Target, an acetyltransferase (GNAT) family protein from Williamsia: MPSAHGVVNPVSPRPSGHGPTTPNARVWVAHTPDQAVGMVCLTEYTRMPSPRTSAAGSWGYLGHLYVRPEYRGVGIGARLVDCLLHNAEVRGYRKVILSPSELSMPLYSRHGFTRDNDVMVRRL

Starting nanobody, numbered sequentially along the chain: EVQLVESGGGLVQAGESLRLSCAASGSSINFFLGGWYRQPPGKQREGVAAITADGSTEYAESVKGRFAISKANAKNTVYLQMNSLRPEDTAVYYCKVIDIYGTYWGQGTQVTVSS

Backbone model:
Amino acid sequence: MPSAHGVVNPVSPRPSGHGPTTPNARVWVAHTPDQAVGMVCLTEYTRMPSPRTSAAGSWGYLGHLYVRPEYRGVGIGARLVDCLLHNAEVRGYRKVILSPSELSMPLYSRHGFTRDNDVMVRRL
Amino acid sequence: EVQLVESGGGLVQAGESLRLSCAASGSSINFFLGGWYRQPPGKQREGVAAITADGSTEYAESVKGRFAISKANAKNTVYLQMNSLRPEDTAVYYCKVIDIYGTYWGQGTQVTVSS
Repeated sequence: MPSAHGVVNPVSPRPSGHGPTTPNARVWVAHTPDQAVGMVCLTEYTRMPSPRTSAAGSWGYLGHLYVRPEYRGVGIGARLVDCLLHNAEVRGYRKVILSPSELSMPLYSRHGFTRDNDVMVRRL
Repeated sequence: EVQLVESGGGLVQAGESLRLSCAASGSSINFFLGGWYRQPPGKQREGVAAITADGSTEYAESVKGRFAISKANAKNTVYLQMNSLRPEDTAVYYCKVIDIYGTYWGQGTQVTVSS
């Protein structure tokens, strides 16, 4: 059984070209004292102001959600998503988006994600 | 069962300071994240600050440089030091704690800043 005391969270990646003062991603890792058992990543995106709006905004992308099979079913994934969403709210993101699998849809729906079909895709 | 008890709110004048406390009772907690939200009158709840288990902090832009979040693990307590308070900081402040077993919320404490 994982120990409640074994979580190291989060690990911030090095800045990736958004400037030296603001990292563009955050990583949360759940672990027991002996091993990492799950993770999730929040990547920041910033929209430049356009001629039709004076407001810039940021949003986040949720990616790399993973929990080791032997630790599934006890809520670790939900806790990682909760941490990510709290951080997004503190940072003032307009939204958080992701690309779910069919198996992950129920987890995200329970956290208030809804499907949005306004995105058009050009595969290369 | 974990309960979060907020304290330290009240009525103060602009420019003054308050320190909010959020103490976990019922069980020892070892959280992923502690944080504060606030709900100004007539507005939606907004995030204010977060502190993670490793001590990293994050702040809303409107409070950067004025507020400081901290924690005392031995006391299972998260703090929010609020300096240079402004009337716009008037809100009900809510504590949130996330650990491996659950997400917990306080009942809220009123902060009112008069000019």

All structures and binding outcomes here were predicted by a model, and none was measured in an experiment.

## Mutant 1

A50V changed a CDR2 alanine that grazed target His86 and Val90, and I98F changed a CDR3 isoleucine seated against target Arg79, Asp82 and Cys83. The pair was predicted to disfavor complex formation, so the starting design remained the baseline. No reliable binding arrangement emerged. Both side chains grew and may have crowded the target helix they faced.

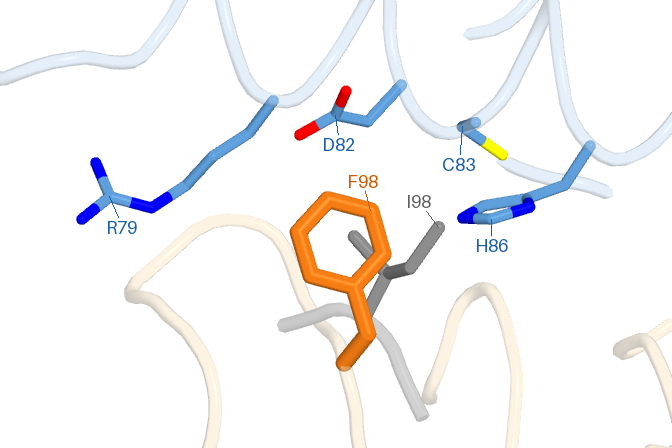
I98F is shown with the old side chain in gray, the new one in orange, and target Arg79, Asp82, Cys83 and His86 in blue. Only one of the repeated predictions is pictured each time, with dashes for its possible hydrogen bonds; a bond that most other predictions lack is treated as absent in the text.

## Mutant 2

This mutant combined F32W, S56D and T103P. Phe32 in CDR1 lay against target Arg79 and Cys83, Ser56 in CDR2 had no lasting contact, and Thr103 in CDR3 hydrogen-bonded to target Asp82. The set was evaluated for binding, and the prediction was strongly favorable, making it the baseline.

Trp32 kept the phenylalanine's partners, added target Ala4, His5, Gly6, Ala30, Ile76 and Leu80, and hydrogen-bonded to the Ala4 backbone. Asp56 met target Pro10, while Pro103 rested on target Asp82 without the hydrogen bond. Tryptophan's larger ring and NH donor plausibly suited this mostly nonpolar patch, although no change was tested alone.

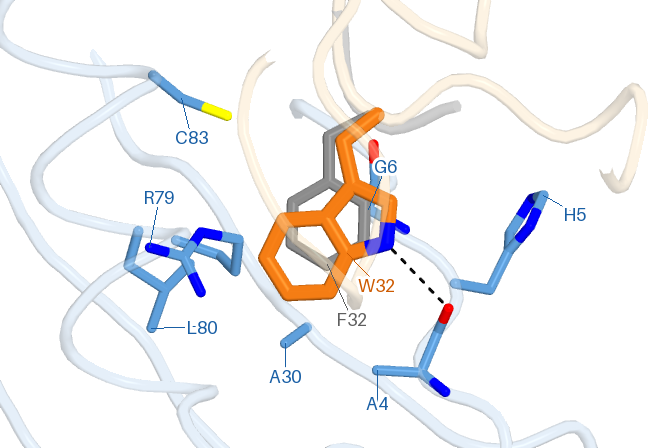
F32W is shown among target Ala4, His5, Ala30, Arg79, Leu80 and Cys83.

## Mutant 3

N30A shortened a CDR1 asparagine that leaned on target His5, and Y101W enlarged a CDR3 tyrosine that brushed target Met1 and Arg79. This variant was predicted to bind far worse and was dropped. The binder shifted: Ala30 had no stable partner, Trp101 took over target His5, and Ile100 met target Ile76. These contacts did not explain so large a loss.

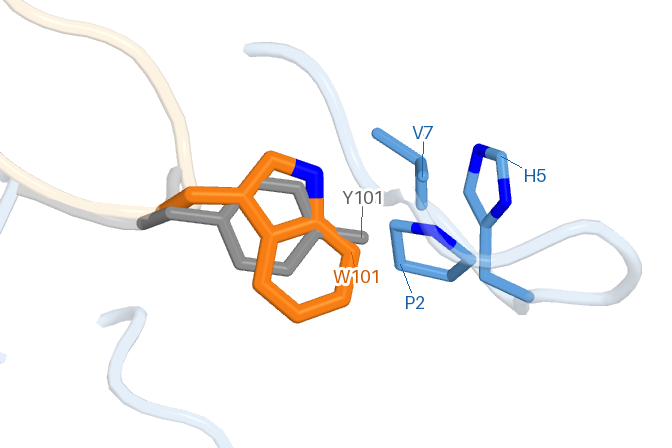
Y101W is shown near target Pro2, His5 and Val7, with the old binder overlaid on the new pose.

## Mutant 4

G34S, D54G, D99N and Y101R changed lightly engaged residues across all three CDRs. Gly34 grazed target His86, Asp54 target Val7 to Asn9, Asp99 target Arg79, and Tyr101 target Met1 and Arg79. By the prediction, the changes likely favored complex formation, and all joined the baseline.

The new residues made faint contact at most, but the binder moved. Trp32 left target Gly6, reached Pro10 and hydrogen-bonded to the Val8 backbone, and binder Ile100 settled on target Ile76. Framework Tyr37 and Ala49 lost their hydrogen bonds to target His86. The gain may have come from this reseating or from the binder's more positive charge.

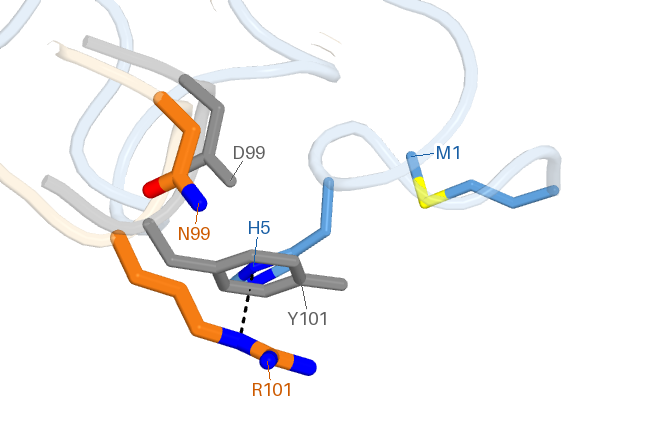
Y101R and D99N are shown with target Met1 and His5.

## Mutant 5

The changes were W32V, S34F, E58G and G102T. Trp32 sat between target Val8, Pro10, Ala30 and the helix, and Glu58 in CDR2 formed salt bridges with target Arg26 and Arg91. Ser34 and Gly102 skimmed target His86 and Arg79, respectively. On evaluation, the computed effect on binding was strongly unfavorable, and the baseline stayed. The binder could not be placed with confidence. Valine probably left the tryptophan's site underfilled, and glycine offered the arginines no charge.

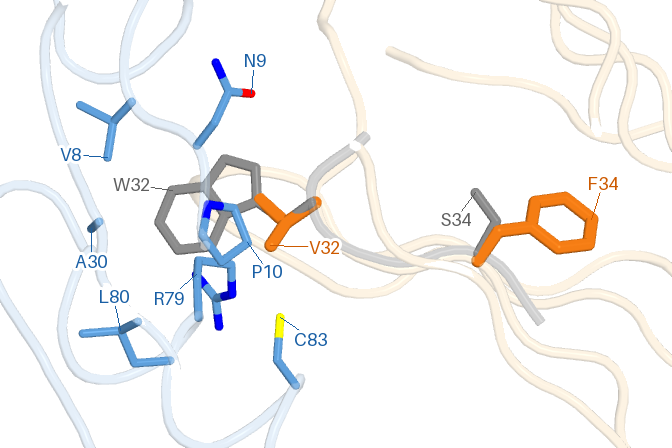
W32V and S34F are overlaid on the baseline pose near target Val8, Pro10, Ala30, Leu80 and Cys83.

## Mutant 6

D56Y and K96Q each removed a charge, from Asp56 in light contact with target Ser12 and from CDR3 Lys96 in light contact with target His86. The variant was expected to bind far worse and was set aside. It had no dependable pose, and the faint original contacts offered little explanation. Either charge may have helped to organize the binder's own surface.

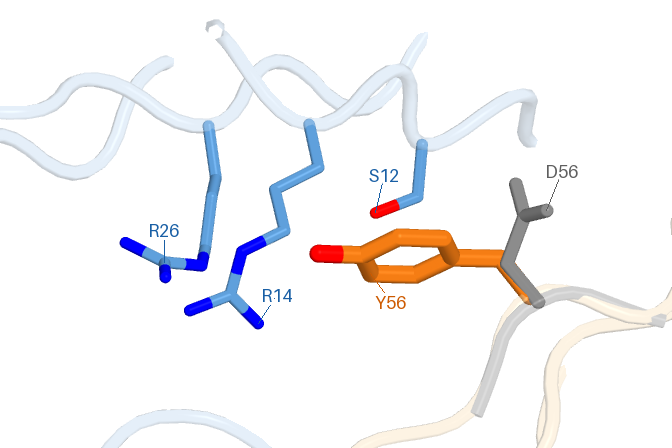
D56Y is overlaid on the baseline pose beside target Ser12, Arg14 and Arg26.

## Mutant 7

This mutant carried L33I, Y59L, I100F and G102I. Leu33 in CDR1 pressed against target Cys83 and His86, and Ile100 in CDR3 against target Ile76. Tyr59 only brushed target Val90, as Gly102 did target Arg79. The combination was predicted to strongly disfavor complex formation and was not kept. No convincing complex formed in the model. Every new residue was hydrophobic, suggesting that nonpolar character alone was not enough without the matching shape.

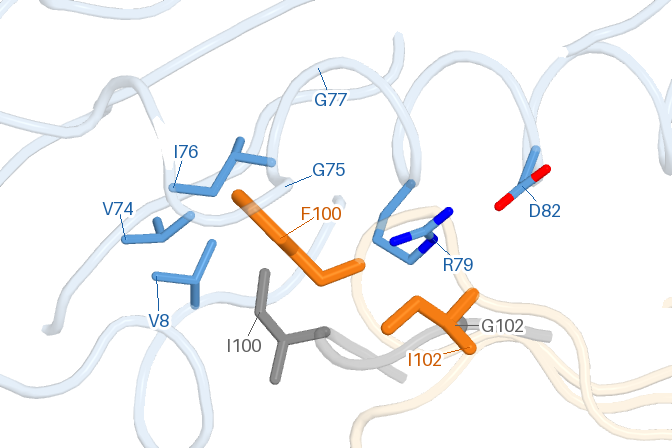
I100F and G102I are overlaid on the baseline pose near target Val74, Ile76, Arg79 and Asp82.

## Mutant 8

N30T, E58W, I100N and R101S came together. Asn30 hydrogen-bonded to target Asn9, Glu58 paired with target Arg26 and Arg91, Ile100 rested on target Ile76, and Arg101 grazed target His5 and Arg79. The predicted call on binding was strongly unfavorable, and the baseline held. The pose was unresolved. Losing the salt bridges and putting a polar amide opposite an isoleucine were both plausible costs.

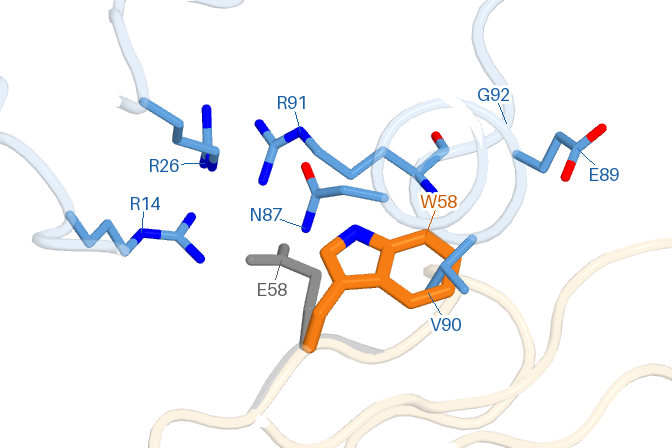
E58W is overlaid on the baseline pose among target Arg26, Glu89, Val90 and Arg91.

## Mutant 9

Within CDR3, I100V trimmed the side chain touching target Ile76, and G102Y added a ring where glycine skimmed target Arg79. Modelled binding was far worse, and neither change was retained. The binder found no clear position. Valine may have fallen short of its partner, or the loop may have needed glycine's small size and backbone freedom.

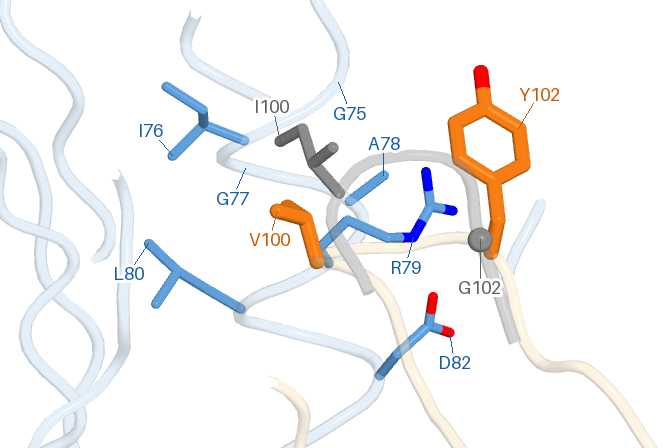
I100V and G102Y are overlaid on the baseline pose along target Ile76, Arg79, Leu80 and Asp82.

## Mutant 10

W32F restored the original phenylalanine, alongside T52E, I98P and P103A. Trp32 hydrogen-bonded to the target Val8 backbone, and Thr52 in CDR2 brushed target Ser12. Ile98 lay on target Arg79, Asp82 and Cys83, with binder Pro103 also touching that aspartate. The prediction was that these changes strongly disfavored complex formation, so they were discarded. No trustworthy pose resulted. Phenylalanine could not donate the indole's hydrogen bond, and proline at position 98 may have distorted CDR3.

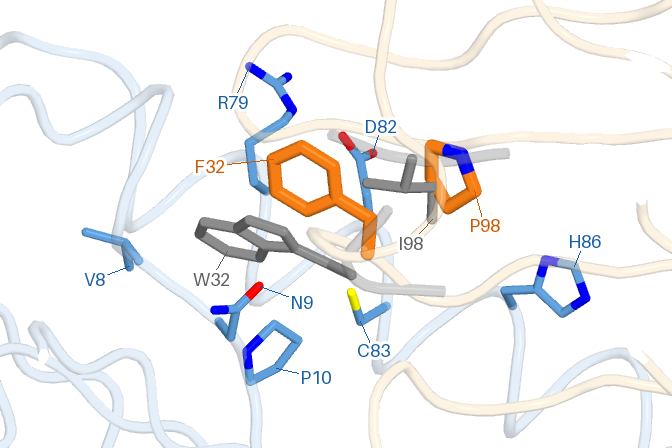
W32F and I98P are overlaid on the baseline pose with target Val8, Pro10, Arg79, Asp82 and Cys83.

## Mutant 11

G35D changed a CDR1 glycine in slight contact with target His86, and Y59T a CDR2 tyrosine in slight contact with target Val90. The pair was assessed for binding, and the computed verdict was strongly unfavorable, leaving the baseline in place. The model gave no firm placement. Aspartate may have buried a charge in a tight space, though losing the tyrosine ring could also have mattered.

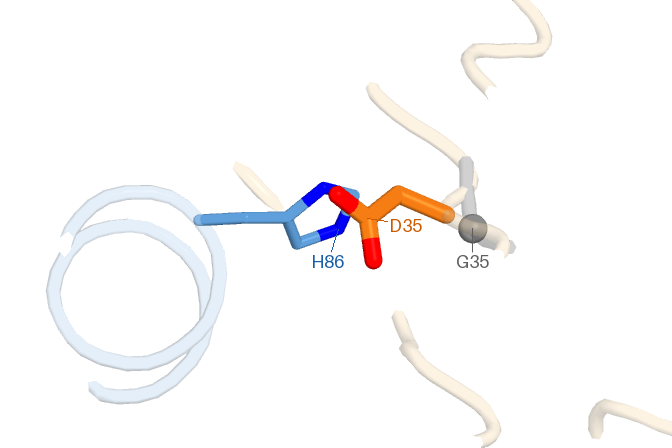
G35D is overlaid on the baseline pose next to target His86.

## Mutant 12

G35L and I98Y enlarged Gly35, which grazed target His86, and Ile98, which sat on target Arg79, Asp82 and Cys83. This variant was predicted to bind much more weakly and was dropped. Its contacts could not be assigned reliably. The added bulk probably kept the target helix from lying close to the binder.

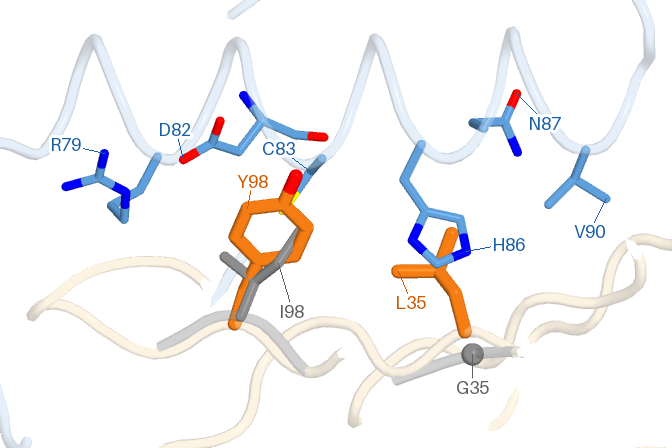
I98Y and G35L are overlaid on the baseline pose against target Arg79, Asp82, Cys83 and His86.

## Mutant 13

G35Y, I98H and P103Y placed aromatic rings opposite the helix. Gly35 had bordered target His86, Ile98 had met target Arg79, Asp82 and Cys83, and Pro103 had shared target Asp82. The changes were computed to strongly disfavor complex formation and were not carried forward. Again no pose was credible, consistent with limited room on this face.

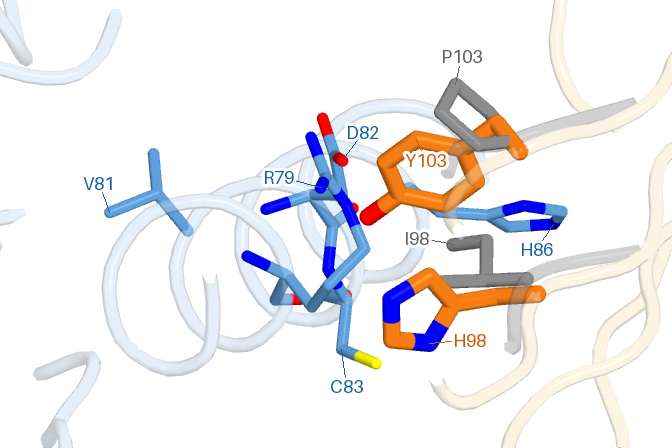
I98H and P103Y are overlaid on the baseline pose beside target Arg79, Asp82, Cys83 and His86.

## Mutant 14

I98Y, N99Y and I100Q rewrote a stretch of CDR3. Ile98 contacted target Arg79, Asp82 and Cys83, Asn99 brushed target Arg79, and Ile100 leaned on target Ile76. The evaluation predicted a strongly unfavorable effect on binding, and the baseline stood.

In a shifted pose, Tyr98 retained only target Asp82, and Tyr99 and Gln100 had no lasting partners. Binder Trp32 lost target Val8 and Pro10, including its hydrogen bond, and touched Asp82, while binder Tyr37 regained its bond to target His86. Replacing the aliphatic CDR3 contacts seemed to unseat CDR1 as well.

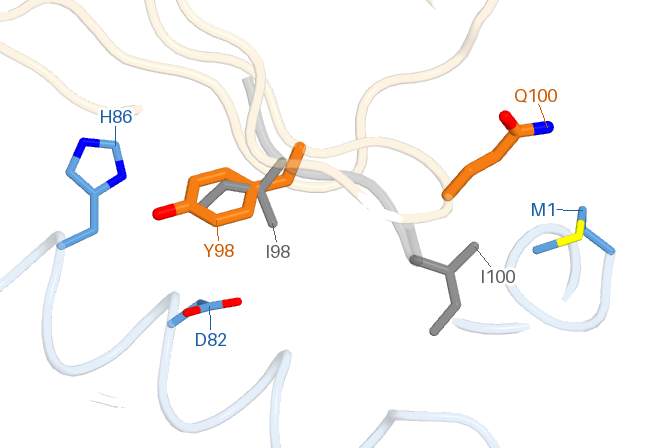
I98Y and I100Q are shown with target Met1, Asp82 and His86, with the old binder overlaid on the new pose.

## Mutant 15

This mutant combined W32Q, G35L, I98F and R101D. Trp32 spanned target Val8, Pro10, Ala30 and the helix, and Ile98 lay on target Arg79, Asp82 and Cys83. Gly35 grazed target His86, and Arg101 target His5 and Arg79. Expected binding was far worse, so the set was rejected. No pose could be trusted. Glutamine lacked the indole's broad surface, and positions 35 and 98 were possibly overfilled.

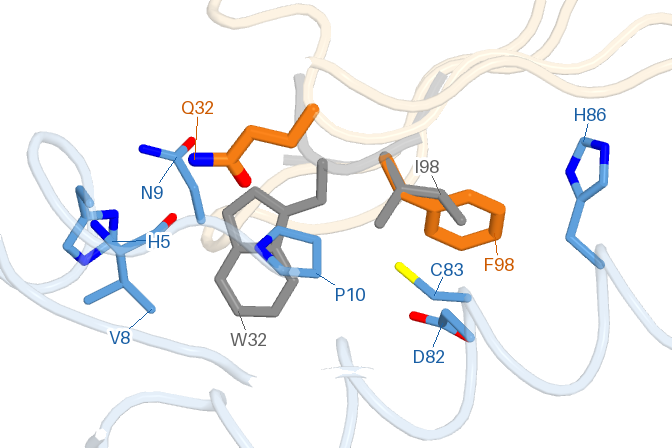
W32Q and I98F are overlaid on the baseline pose near target Val8, Pro10, Asp82, Cys83 and His86.

## Mutant 16

T52S and A53S changed CDR2 residues that brushed target Ser12 and Asn9, respectively, and I100L changed the partner of target Ile76. By the prediction, they likely left complex formation about the same, and the baseline was kept. Ser52 grazed target Pro13, Ser53 grazed target Val11 and Ser12, and Leu100 held target Ile76, although Trp32 lost its hydrogen bond to target Val8. Leucine's similar size and hydrophobicity apparently let it stand in for isoleucine.

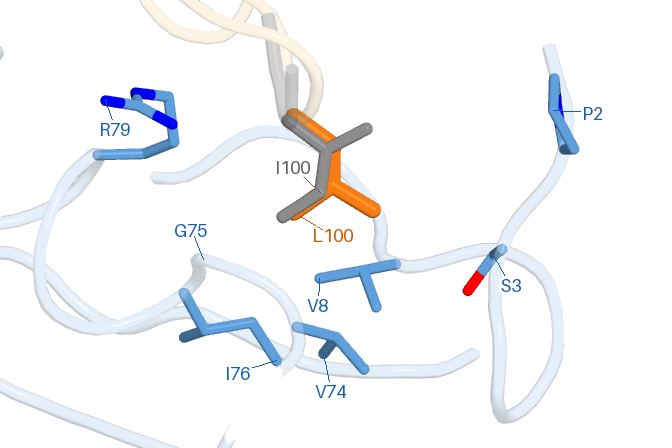
I100L is shown with target Val8, Val74, Ile76 and Arg79.

## Mutant 17

L33A shortened the CDR1 leucine lying against target Cys83 and His86, and A53S added a hydroxyl where alanine skimmed target Asn9. The pair was evaluated for binding, and the predicted call was favorable. It became the baseline.

Ala33 only grazed the leucine's partners, while Ser53 hydrogen-bonded to the target Pro10 backbone. Target His86 gained hydrogen bonds from binder Tyr37 and the Ser34 backbone, plus contact with binder Ala50. Binder Ile98 and Pro103 released target Arg79 and Asp82, respectively. The smaller residue probably let the histidine settle closer. A53S had also appeared in the neutral mutant 16, but with different companions, so the credit could not be divided.

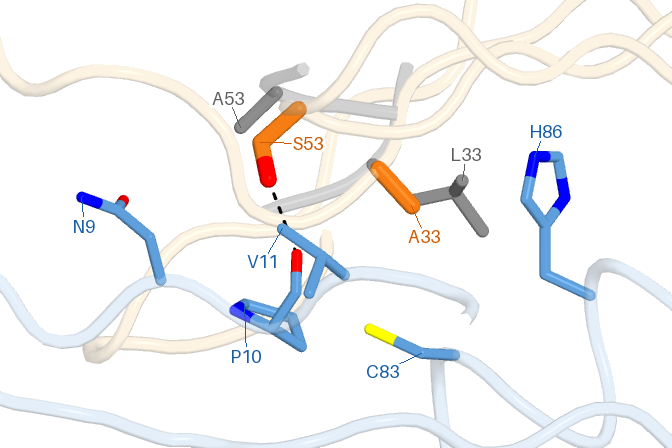
L33A and A53S are shown with target Asn9, Pro10, Val11, Cys83 and His86.

## Mutant 18

The changes were N30D, G35R, D56Y and I98W. Asn30 and Gly35 lightly touched target Asn9 and His86, respectively, Asp56 rested on target Ser12, and Ile98 now met target Asp82, Cys83 and His86. The variant was modelled as binding far worse and was dropped. It had no well-defined pose. Arginine and tryptophan may have taken the space the target histidine needed.

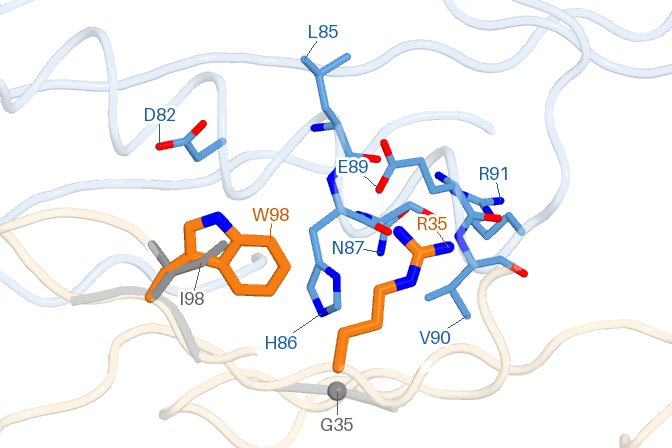
I98W and G35R are overlaid on the baseline pose along target Asp82, His86, Glu89 and Val90.

## Mutant 19

This mutant carried S34T, G54S, N99T and R101Y. The Ser34 backbone hydrogen-bonded to target His86, Gly54 had no stable partner, and Asn99 and Arg101 brushed target Arg79. The set was predicted to strongly disfavor complex formation, and the baseline remained. The binder's placement was uncertain, and the old contacts explained little. Adding branched threonines and removing a glycine may have altered the loop shapes.

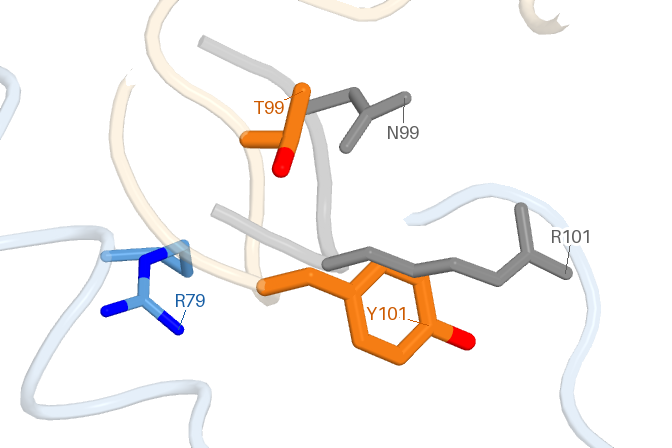
R101Y and N99T are overlaid on the baseline pose near target Arg79.

## Final design

The best design overall was mutant 17: EVQLVESGGGLVQAGESLRLSCAASGSSINFWASGWYRQPPGKQREGVAAITSGGDTEYAESVKGRFAISKANAKNTVYLQMNSLRPEDTAVYYCKVINIRGPYWGQGTQVTVSS

It carried F32W, S56D and T103P from mutant 2, G34S, D54G, D99N and Y101R from mutant 4, and its own L33A and A53S. It was predicted to bind far better than the start, with moderate confidence in the modelled interface.

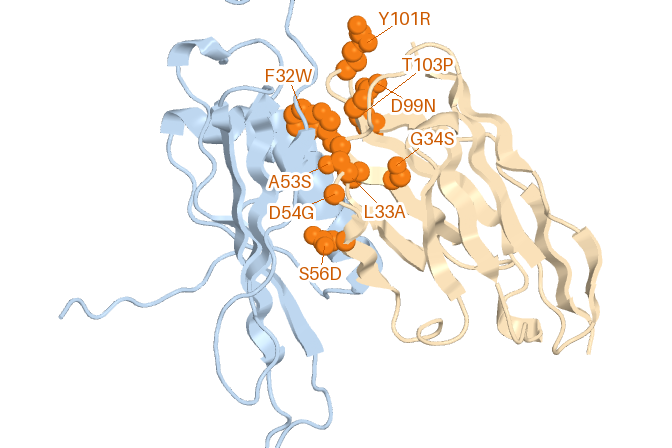
The final complex is shown with the target in pale blue, the binder in pale orange, and side chains that differ from the start as orange spheres.

## What the target wanted from a binder

The predictions favored tryptophan at binder position 32, bridging target Val8 to Pro10, Ala30 and the helix while donating a hydrogen bond to the target backbone. They also favored aliphatic CDR3 residues along that helix: isoleucine at 98 against target Asp82, Cys83 and His86, and isoleucine or leucine at 100 against target Ile76.

Around target His86, the preferred binder surface was made of small residues, namely Ala33, Ser34, Gly35 and Ala50. Polar contacts completed the site, with binder Tyr37 bonded to target His86 and Glu89, Ser53 to the target Pro10 backbone, and the acidic Glu58 paired with target Arg26 and Arg91.

The predictions argued against rings at binder position 98, side chains in place of Gly35 or Gly102, polar residues at 100, tyrosine at 56, and loss of Trp32 or Glu58. Every mutant carried several changes, so these preferences were inferred from recurring patterns and not from isolated substitutions.